The target is a GSKIP domain-containing protein from Hydroidolina, a group of hydrozoans; the sequence shown may be just one domain. Its binding site is largely helical, combining exposed hydrophobic side chains with acidic residues and neighbouring loops.

Target sequence: MAEESNLLQEVDLLIKDVQFALNVIKLSDILPQSPNEVYLNIETKETEKFTIQLTSQGFKVVAHQFDQNDENGSAKYPTPFETINALLEHISPSFVELFGNALKQKLEALQSAQDAENE

The starting design is a 92-residue minibinder with three helices: DDIDDEFKKFERLFKNMLKLLKQAKSPFQELRFDESVIFFVKFEIKKIEKKASPRERFRLRFRLRGLRDAYFDLRREFRELRRRLFRRERRR

Predicted complex (target, then binder):
């Protein structure tokens, strides 16, 4: 069995990392996927809906609803975002605090595990 | 005092994030760790800048500049790693 594309492997891990801070994040079942171009449906905790195009250039807003690739969908956010966190920071005001708190908890747990191992 | 404690917390957690990077088992896991480090540095800089008085910001200006430089270096590393992954896939 061929390995999943690098883009799909990236998507699998990022969804698992950020889904707790969102109402929805998943691959579109409607828009065509390829090894070089995938589409994500995102609904933020603010209930805003987006279709995100992911390519080698980053994360581009292509619609303000699910399963769409609108000609003017990028008007509000014309530049692709470098990372999913950068995108979510701009489209979801609650994301920064939710993800930041979760990250701090993981790092503090790692520190505690390392302290126990070294003792 | 409070601001110095924030810097000490930041430095400790930053060292832990670098340890996570060394433990990455795949380039995709490395991308996720890189992004977490970028996020952490960005928002800790912002927190410190909001919390610090103008006098404290001036006192800390070179350390803050060093953190901003690290932030941009980390973003460059993330882009490079991601580009390598796309180049490797195209070489079939």
């Amino acid at each position: 069995m061929a390995e999943e594309s690098n883009l799909l492997q990236e998507v699998d891990l990022l969804i698992k990392d950020v889904q707790f801070a969102l109402n929805v994040i998943k691959l579109s079942d409607i828009l065509p996927q390829s090894p070089n171009e995938v589409y994500l449906n995102i609904e933020t905790k603010e209930t805003e809906k987006f279709t995100i195009q992911l390519t080698s250039q980053g994360f581009k807003v292509v619609a303000h609803q699910f399963d769409q690739n609108d000609e003017n969908g990028s008007a509000k956010y014309p530049t692709p975002f470098e990372t999913i966190n950068a995108l979510l920071e701009h489209i979801s005001p609650s994301f920064v605090e939710l993800f930041g708190n979760a990250l701090k908890q993981k790092l503090e747990a790692l520190q505690s595990a390392q302290d126990a191992e070294n003792e | 005092d409070d601001i110095d404690d924030e810097f000490k917390k930041f430095e400790r957690l930053f060292k832990n994030m670098l340890k996570l990077l060394k433990q990455a088992k795949s380039p995709f896991q490395e991308l996720r760790f890189d992004e977490s480090v970028i996020f952490f540095v960005k928002f800790e800089i912002k927190k410190i800048e909001k919390k610090a008085s103008p006098r404290e910001r001036f006192r800390l200006r070179f350390r803050l500049r060093g953190l901003r430089d690290a932030y941009f270096d980390l973003r460059r590393e993330f882009r490079e790693l991601r580009r390598r992954l796309f180049r490797r896939e195209r070489r079939r």

All structures and binding outcomes here are computed, and none comes from an assay. Every mutation is in the binder, and each variant is compared with the parent, the best design so far.

## Variant 1

Binder Phe28 packs against target Asn6, Gln9 and Glu10, and Phe78 against target Glu82 and Thr83. Do phenylalanine 28 to tyrosine and phenylalanine 78 to histidine impair binding?

Result: No, predicted binding is left intact, and the parent stays. Tyr28 hydrogen-bonds to target Asn6 but leaves Glu10, while His78 only grazes its partners. Gains and losses may cancel.

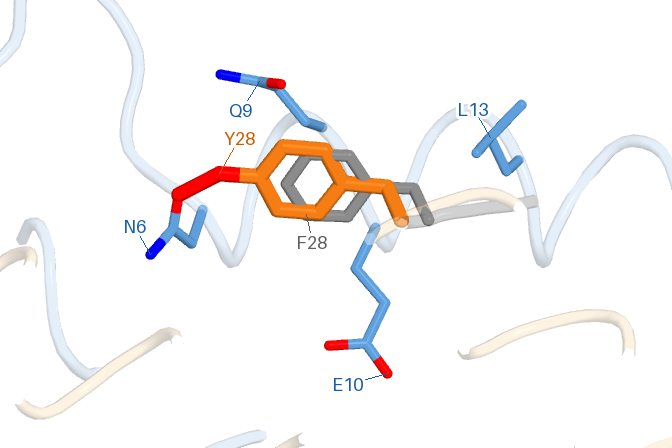
Phenylalanine 28 to tyrosine near target Asn6, Gln9 and Glu10, with the old side chain gray, the new one orange and target residues blue. The close-ups each come from a single predicted structure, whose polar contacts are dashed; only those that persist from model to model count as bonds in the text.

## Variant 2

Binder Leu13, in helix 1, rests on target Leu107. How does leucine 13 to tyrosine compare with the parent?

Result: It probably outperforms the parent, and replaces it. Tyr13 keeps Leu107 and also packs against and hydrogen-bonds to target Glu108. A ring with a polar tip seems to suit this partly greasy, partly charged patch.

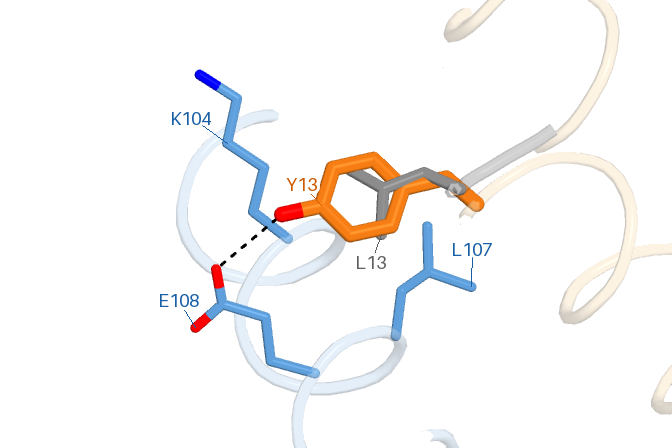
Leucine 13 to tyrosine near target Lys104, Leu107 and Glu108.

## Variant 3

Binder Lys9 has no steady partner, Phe28 covers target Asn6, Gln9 and Glu10, and Arg90 brushes target Asn36. Would lysine 9 to leucine, phenylalanine 28 to tyrosine and arginine 90 to alanine destabilise the complex?

Result: Yes, the complex is likely destabilised. Tyr28 again trades Glu10 for a hydrogen bond to Asn6, and binder Arg82 stops packing on Glu10. Leu9 and Ala90 make no lasting contact. No single mutation can be blamed.

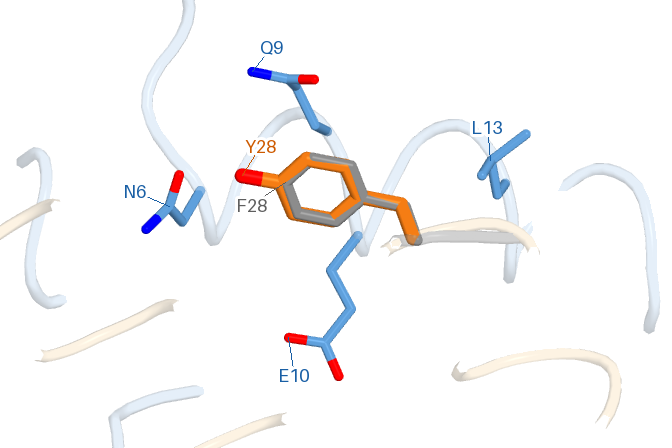
Phenylalanine 28 to tyrosine beside target Asn6, Gln9 and Glu10.

## Variant 4

Binder Phe86, in helix 3, lies against target Leu7, Thr55 and Ser56; Asp34 and Arg91 lack steady partners. Is the effect of aspartate 34 to tyrosine, phenylalanine 86 to tyrosine and arginine 91 to phenylalanine positive, negative or null?

Result: Positive for predicted affinity, and all three carry forward. Tyr86 packs on target Asn6, Leu7 and Ser56 and hydrogen-bonds to Glu10. That bond is a plausible cause, though the other two mutations could act without touching the target.

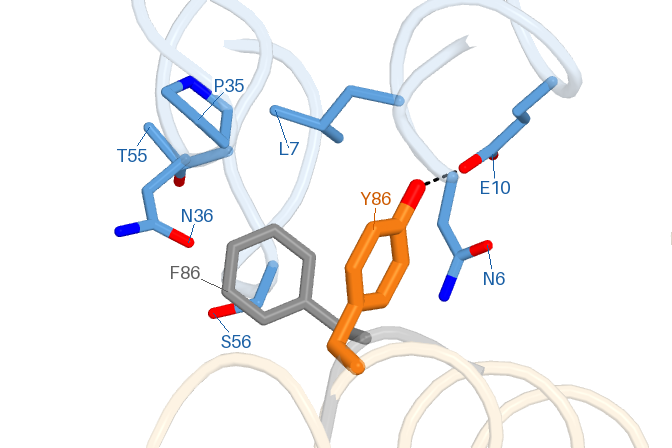
Phenylalanine 86 to tyrosine among target Asn6, Leu7, Glu10 and Ser56.

## Variant 5

Binder Asn16 hydrogen-bonds to target Gln111 and Gln114, and Phe43 packs on target Glu89 and Val96. Do asparagine 16 to glutamate and phenylalanine 43 to tyrosine impair binding?

Result: No, modelled binding is about the same, and the parent stays. Glu16 keeps only Gln114 and Tyr43 only Val96, so the lost contacts appear dispensable here.

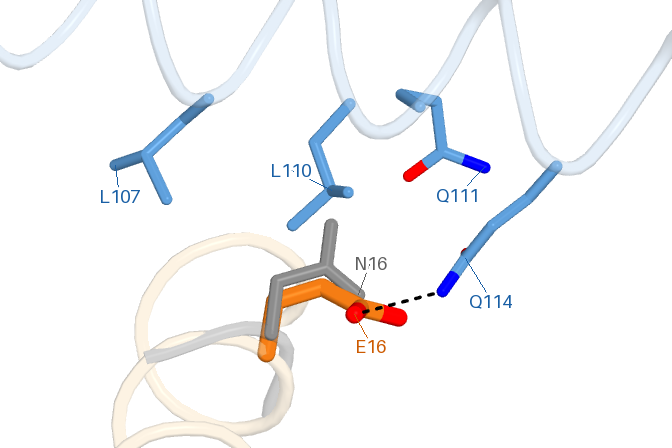
Asparagine 16 to glutamate near target Gln111 and Gln114.

## Variant 6

Binder Arg32 lies across target Leu13 and Leu14 and forms a salt bridge with Asp17; Arg75 pairs with target Glu82. How do arginine 32 to glutamate and arginine 75 to glutamate compare with the parent?

Result: The variant probably performs far worse, and cannot be placed reliably on the target. Both reversals would turn attraction into repulsion, though their shares are unknown.

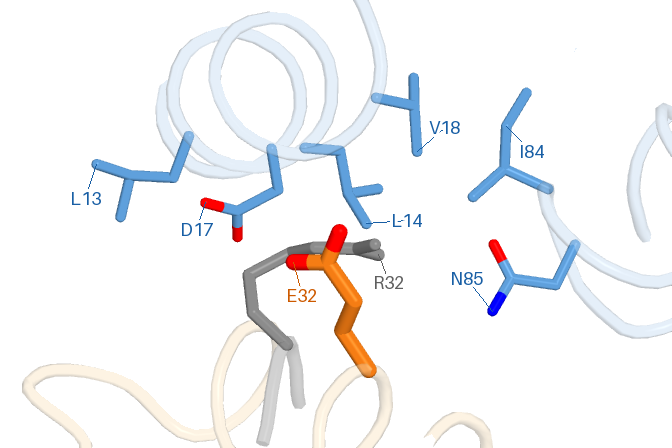
Arginine 32 to glutamate near target Leu13, Leu14 and Asp17.

## Variant 7

Binder Gln29, in helix 2, just reaches target Leu13. Would glutamine 29 to tyrosine destabilise the complex?

Result: Yes, the complex is likely less stable. Tyr29 does pack on Leu13, but binder Glu35 loses its packing on target Asn85 and nears the like-charged Glu10, and binder Glu89 loses a hydrogen bond to target Asn6. The bulky ring may nudge the binder out of place.

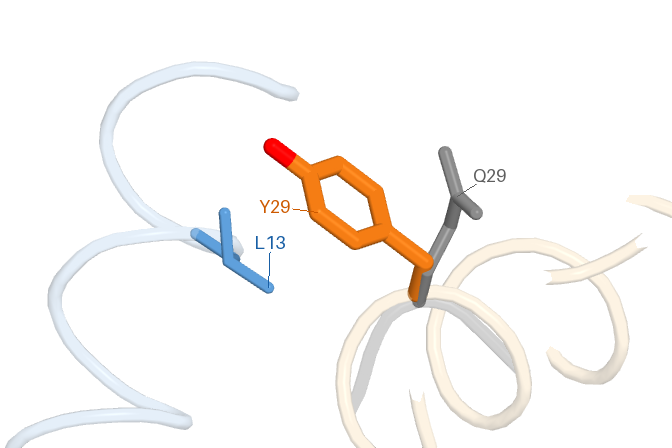
Glutamine 29 to tyrosine beside target Leu13.

## Variant 8

Binder Phe40 packs on target Leu103, while Lys51 has no steady contact. Is the effect of phenylalanine 40 to leucine and lysine 51 to leucine positive, negative or null?

Result: Positive for computed affinity, making this the new parent. Leu40 hardly reaches Leu103 and Leu51 stays clear, yet binder Glu35 gains hydrogen bonds to target Asn85 and the Ile84 backbone. Less bulk may let helix 2 settle, but neither mutation is tested alone.

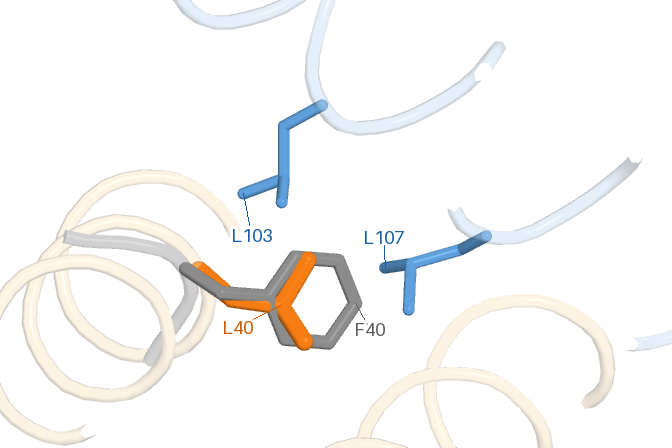
Phenylalanine 40 to leucine near target Leu103 and Leu107.

## Variant 9

Binder Lys9, Gly66 and Arg90 make no steady target contact. Do lysine 9 to leucine, glycine 66 to isoleucine and arginine 90 to alanine impair binding?

Result: Yes, predicted binding is impaired. Leu9 grazes target Glu108, the other two remain uninvolved, and binder Glu35 loses a hydrogen bond and packing with target Asn85. The mutated residues' own contacts do not explain this.

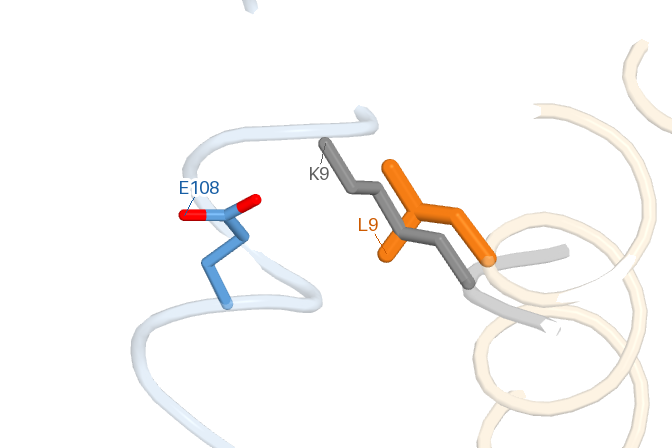
Lysine 9 to leucine near target Glu108.

## Variant 10

Binder Asn16 meets target Leu110 and Gln111, Phe43 covers target Glu89 and Val96, and Tyr86 packs around target Leu7 while bonding to Glu10. How do asparagine 16 to glutamate, phenylalanine 43 to aspartate and tyrosine 86 to glutamine compare with the parent?

Result: The variant probably falls far below it, with no dependable binding arrangement. Glu16 is tolerated in variant 5, so suspicion falls on losing two rings and placing an acid beside target Glu89.

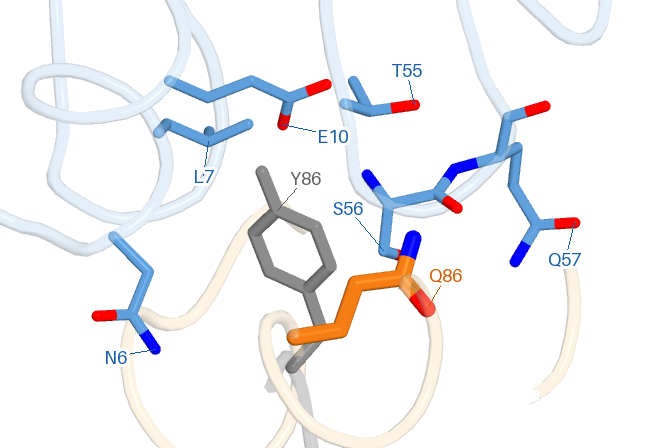
Tyrosine 86 to glutamine, laid onto the parent's pose, near target Leu7, Glu10 and Ser56.

## Variant 11

Binder Phe43 packs on target Glu89 and Val96, and Phe78 on target Glu82 and Thr83. Would phenylalanine 43 to tyrosine and phenylalanine 78 to histidine destabilise the complex?

Result: No, stability likely stays the same, so the parent remains. Tyr43 keeps both partners and adds a hydrogen bond to Glu89, perhaps offsetting the looser fit of His78.

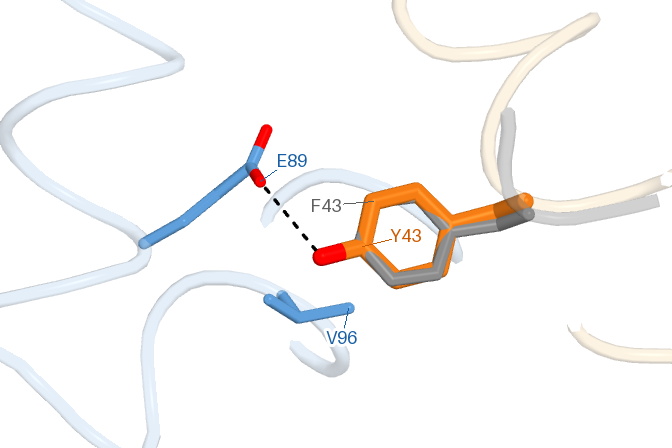
Phenylalanine 43 to tyrosine beside target Glu89 and Val96.

## Variant 12

Binder Arg82 forms a salt bridge with target Glu10 and hydrogen-bonds to the backbone of target Thr55 and Ser56. Is the effect of arginine 82 to threonine positive, negative or null?

Result: Strongly negative for predicted affinity, with no trustworthy pose. Short, neutral threonine presumably cannot link the acid and the loop as arginine does.

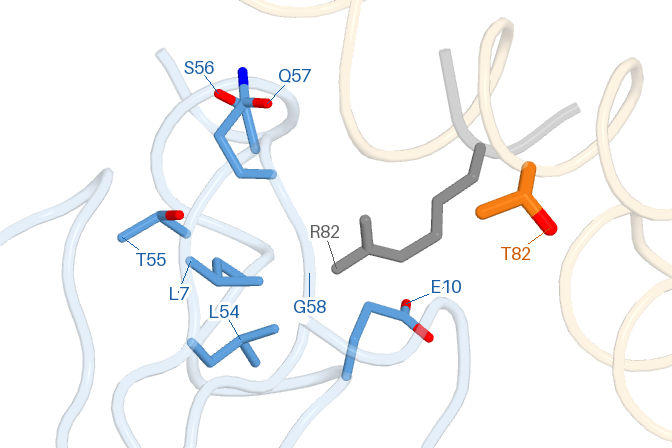
Arginine 82 to threonine near target Glu10, Thr55 and Ser56.

## Variant 13

Binder Phe39, in helix 2, sits against target Val96, Phe99 and Gly100. Does phenylalanine 39 to lysine impair binding?

Result: Yes, predicted binding is severely impaired, and the binder's placement becomes uncertain. Lysine probably both sacrifices ring packing and forces a charge onto a hydrophobic patch.

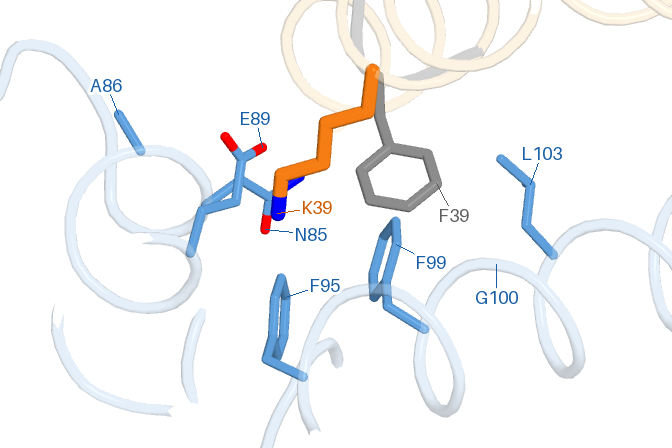
Phenylalanine 39 to lysine, laid onto the parent's pose, near target Phe95, Phe99 and Gly100.

## Variant 14

Binder Leu20 touches target Leu110, while Arg82 and Tyr86 both engage target Glu10 and Ser56. How do leucine 20 to methionine, arginine 82 to glutamine and tyrosine 86 to lysine compare with the parent?

Result: The variant probably underperforms it by far, and no convincing complex emerges. Given variant 12, losing Arg82 may suffice, although the other mutations could contribute.

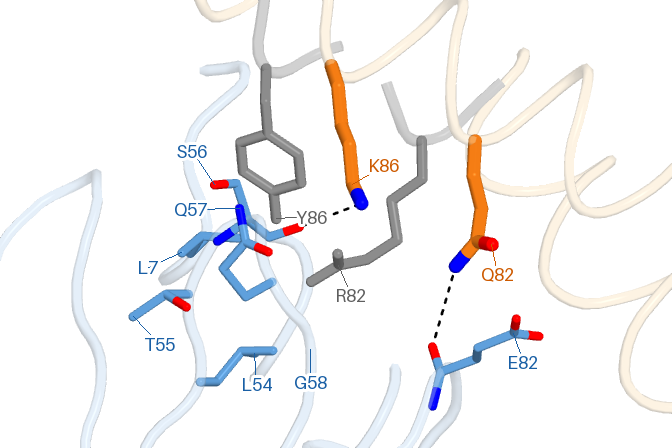
Arginine 82 to glutamine and tyrosine 86 to lysine near target Leu7, Thr55 and Ser56.

## Variant 15

Binder Lys9 has no steady partner, and Phe28 covers target Asn6, Gln9 and Glu10. Would lysine 9 to leucine and phenylalanine 28 to tyrosine destabilise the complex?

Result: No, stability is likely unchanged, and the parent stays. Tyr28 keeps all three partners and hydrogen-bonds to Asn6; Leu9 brushes target Glu108. This hints that Ala90 is the liability in variants 3 and 9, though variant 3 has a different parent and variant 9 also carries Ile66.

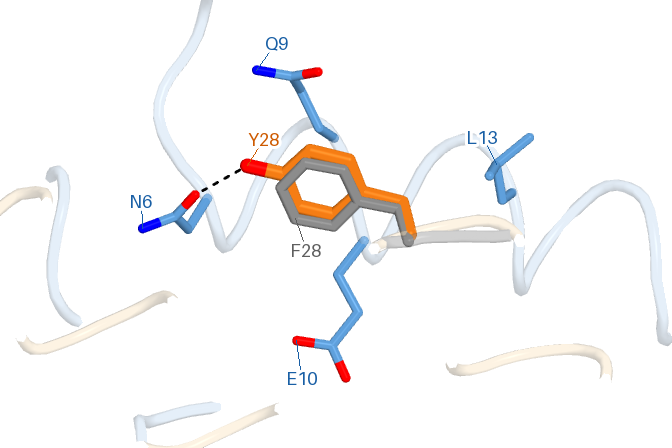
Phenylalanine 28 to tyrosine against target Asn6, Gln9 and Glu10.

## Variant 16

Binder Leu31 packs on target Glu10, and the Leu85 backbone hydrogen-bonds to target Asn6. Is the effect of leucine 31 to serine and leucine 85 to methionine positive, negative or null?

Result: Negative for modelled affinity. Met85 keeps the backbone bond, but Ser31 loses contact, and binder Glu35 and Arg82 each lose a hydrogen bond. Removing the leucine beside Glu10 may loosen this region.

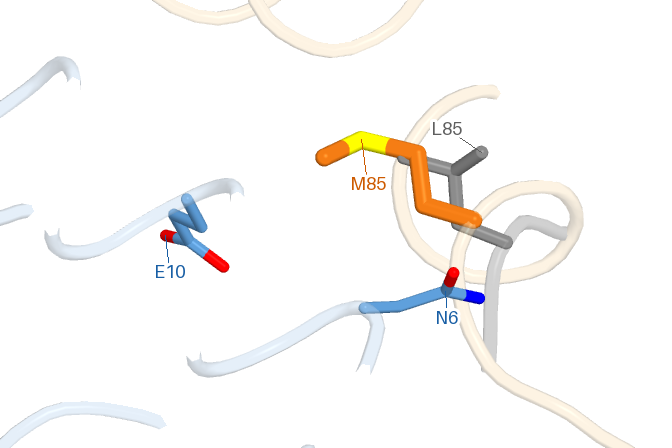
Leucine 85 to methionine near target Asn6 and Glu10.

## Variant 17

Binder Phe28 covers target Asn6, Gln9 and Glu10, while binder Glu89 packs on target Ser5 and Asn6 and bonds to the Asn6 backbone. Do phenylalanine 28 to leucine and glutamate 89 to leucine impair binding?

Result: Yes, predicted binding weakens. Leu28 retains only Gln9 and Glu10, and Leu89 merely skims target Pro35 and Asn36. Both release Asn6, which may explain the decline.

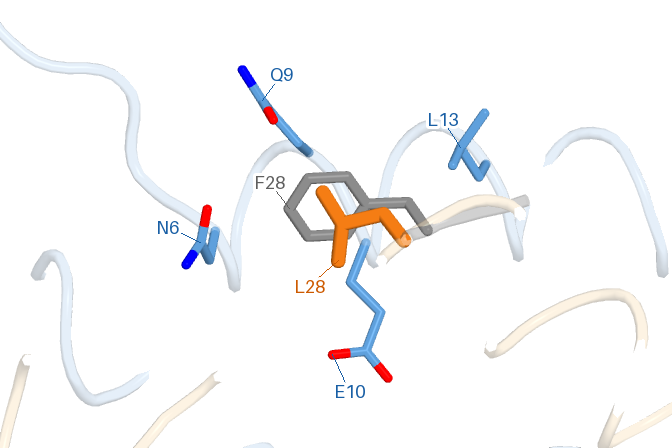
Phenylalanine 28 to leucine near target Asn6, Gln9 and Glu10.

## Variant 18

Binder Arg32 spans target Leu13, Leu14 and Asp17; Arg90 has no steady partner. How do arginine 32 to glutamine and arginine 90 to leucine compare with the parent?

Result: The variant probably performs far worse. Gln32 hydrogen-bonds to Asp17 but loses the salt bridge and both leucines, and binder Glu35 loses its bonds to the target backbone. Leu90 makes no lasting contact. Arginine's length and charge at 32 probably matter, though losing Arg90 may contribute.

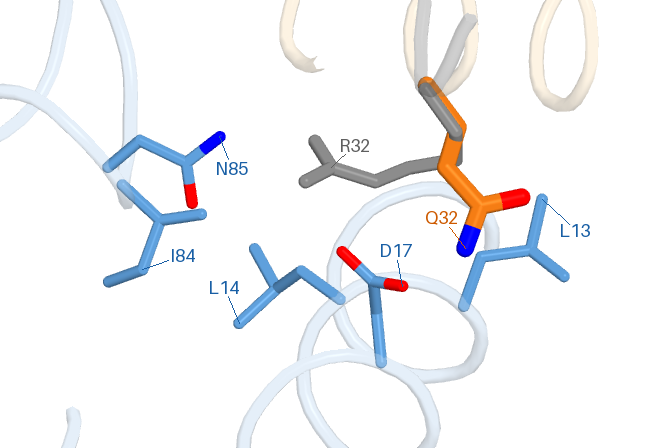
Arginine 32 to glutamine near target Leu13, Leu14 and Asp17.

## What the target wants

The best design is variant 8, carrying Tyr13, Tyr34, Leu40, Leu51, Tyr86 and Phe91. It is predicted to bind far better than the start, with a confidently modelled interface.

Final sequence: DDIDDEFKKFERYFKNMLKLLKQAKSPFQELRFYESVIFLVKFEIKKIEKLASPRERFRLRFRLRGLRDAYFDLRREFRELRRRLYRRERFR

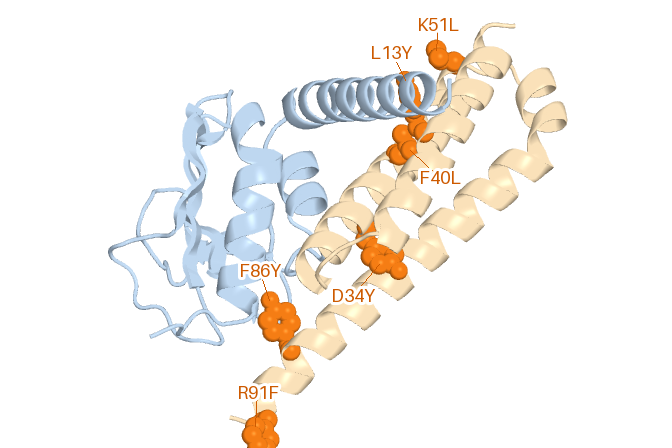
The final complex, with the target pale blue, the binder pale orange and side chains that differ from the start as orange spheres.

The predictions favor two anchors most clearly: binder Phe39 on the hydrophobic patch around target Phe99, and binder Arg82 linking target Glu10 to the loop at Thr55 and Ser56. They also favor tyrosine at binder position 13, reaching target Leu107 and Glu108. Evidence from combined mutations supports Arg32 facing target Asp17, Tyr86 facing target Glu10, and either phenylalanine or tyrosine at binder positions 28 and 43. Binder Glu35 is never mutated, but its contacts with target Ile84 and Asn85 often erode in poorer variants.

The predictions disfavor shortening the interface arginines, placing acids opposite the target's acids, putting a charge at binder position 39 and adding a bulky ring at 29. Even binder Arg90, with little direct contact, seems safer left alone.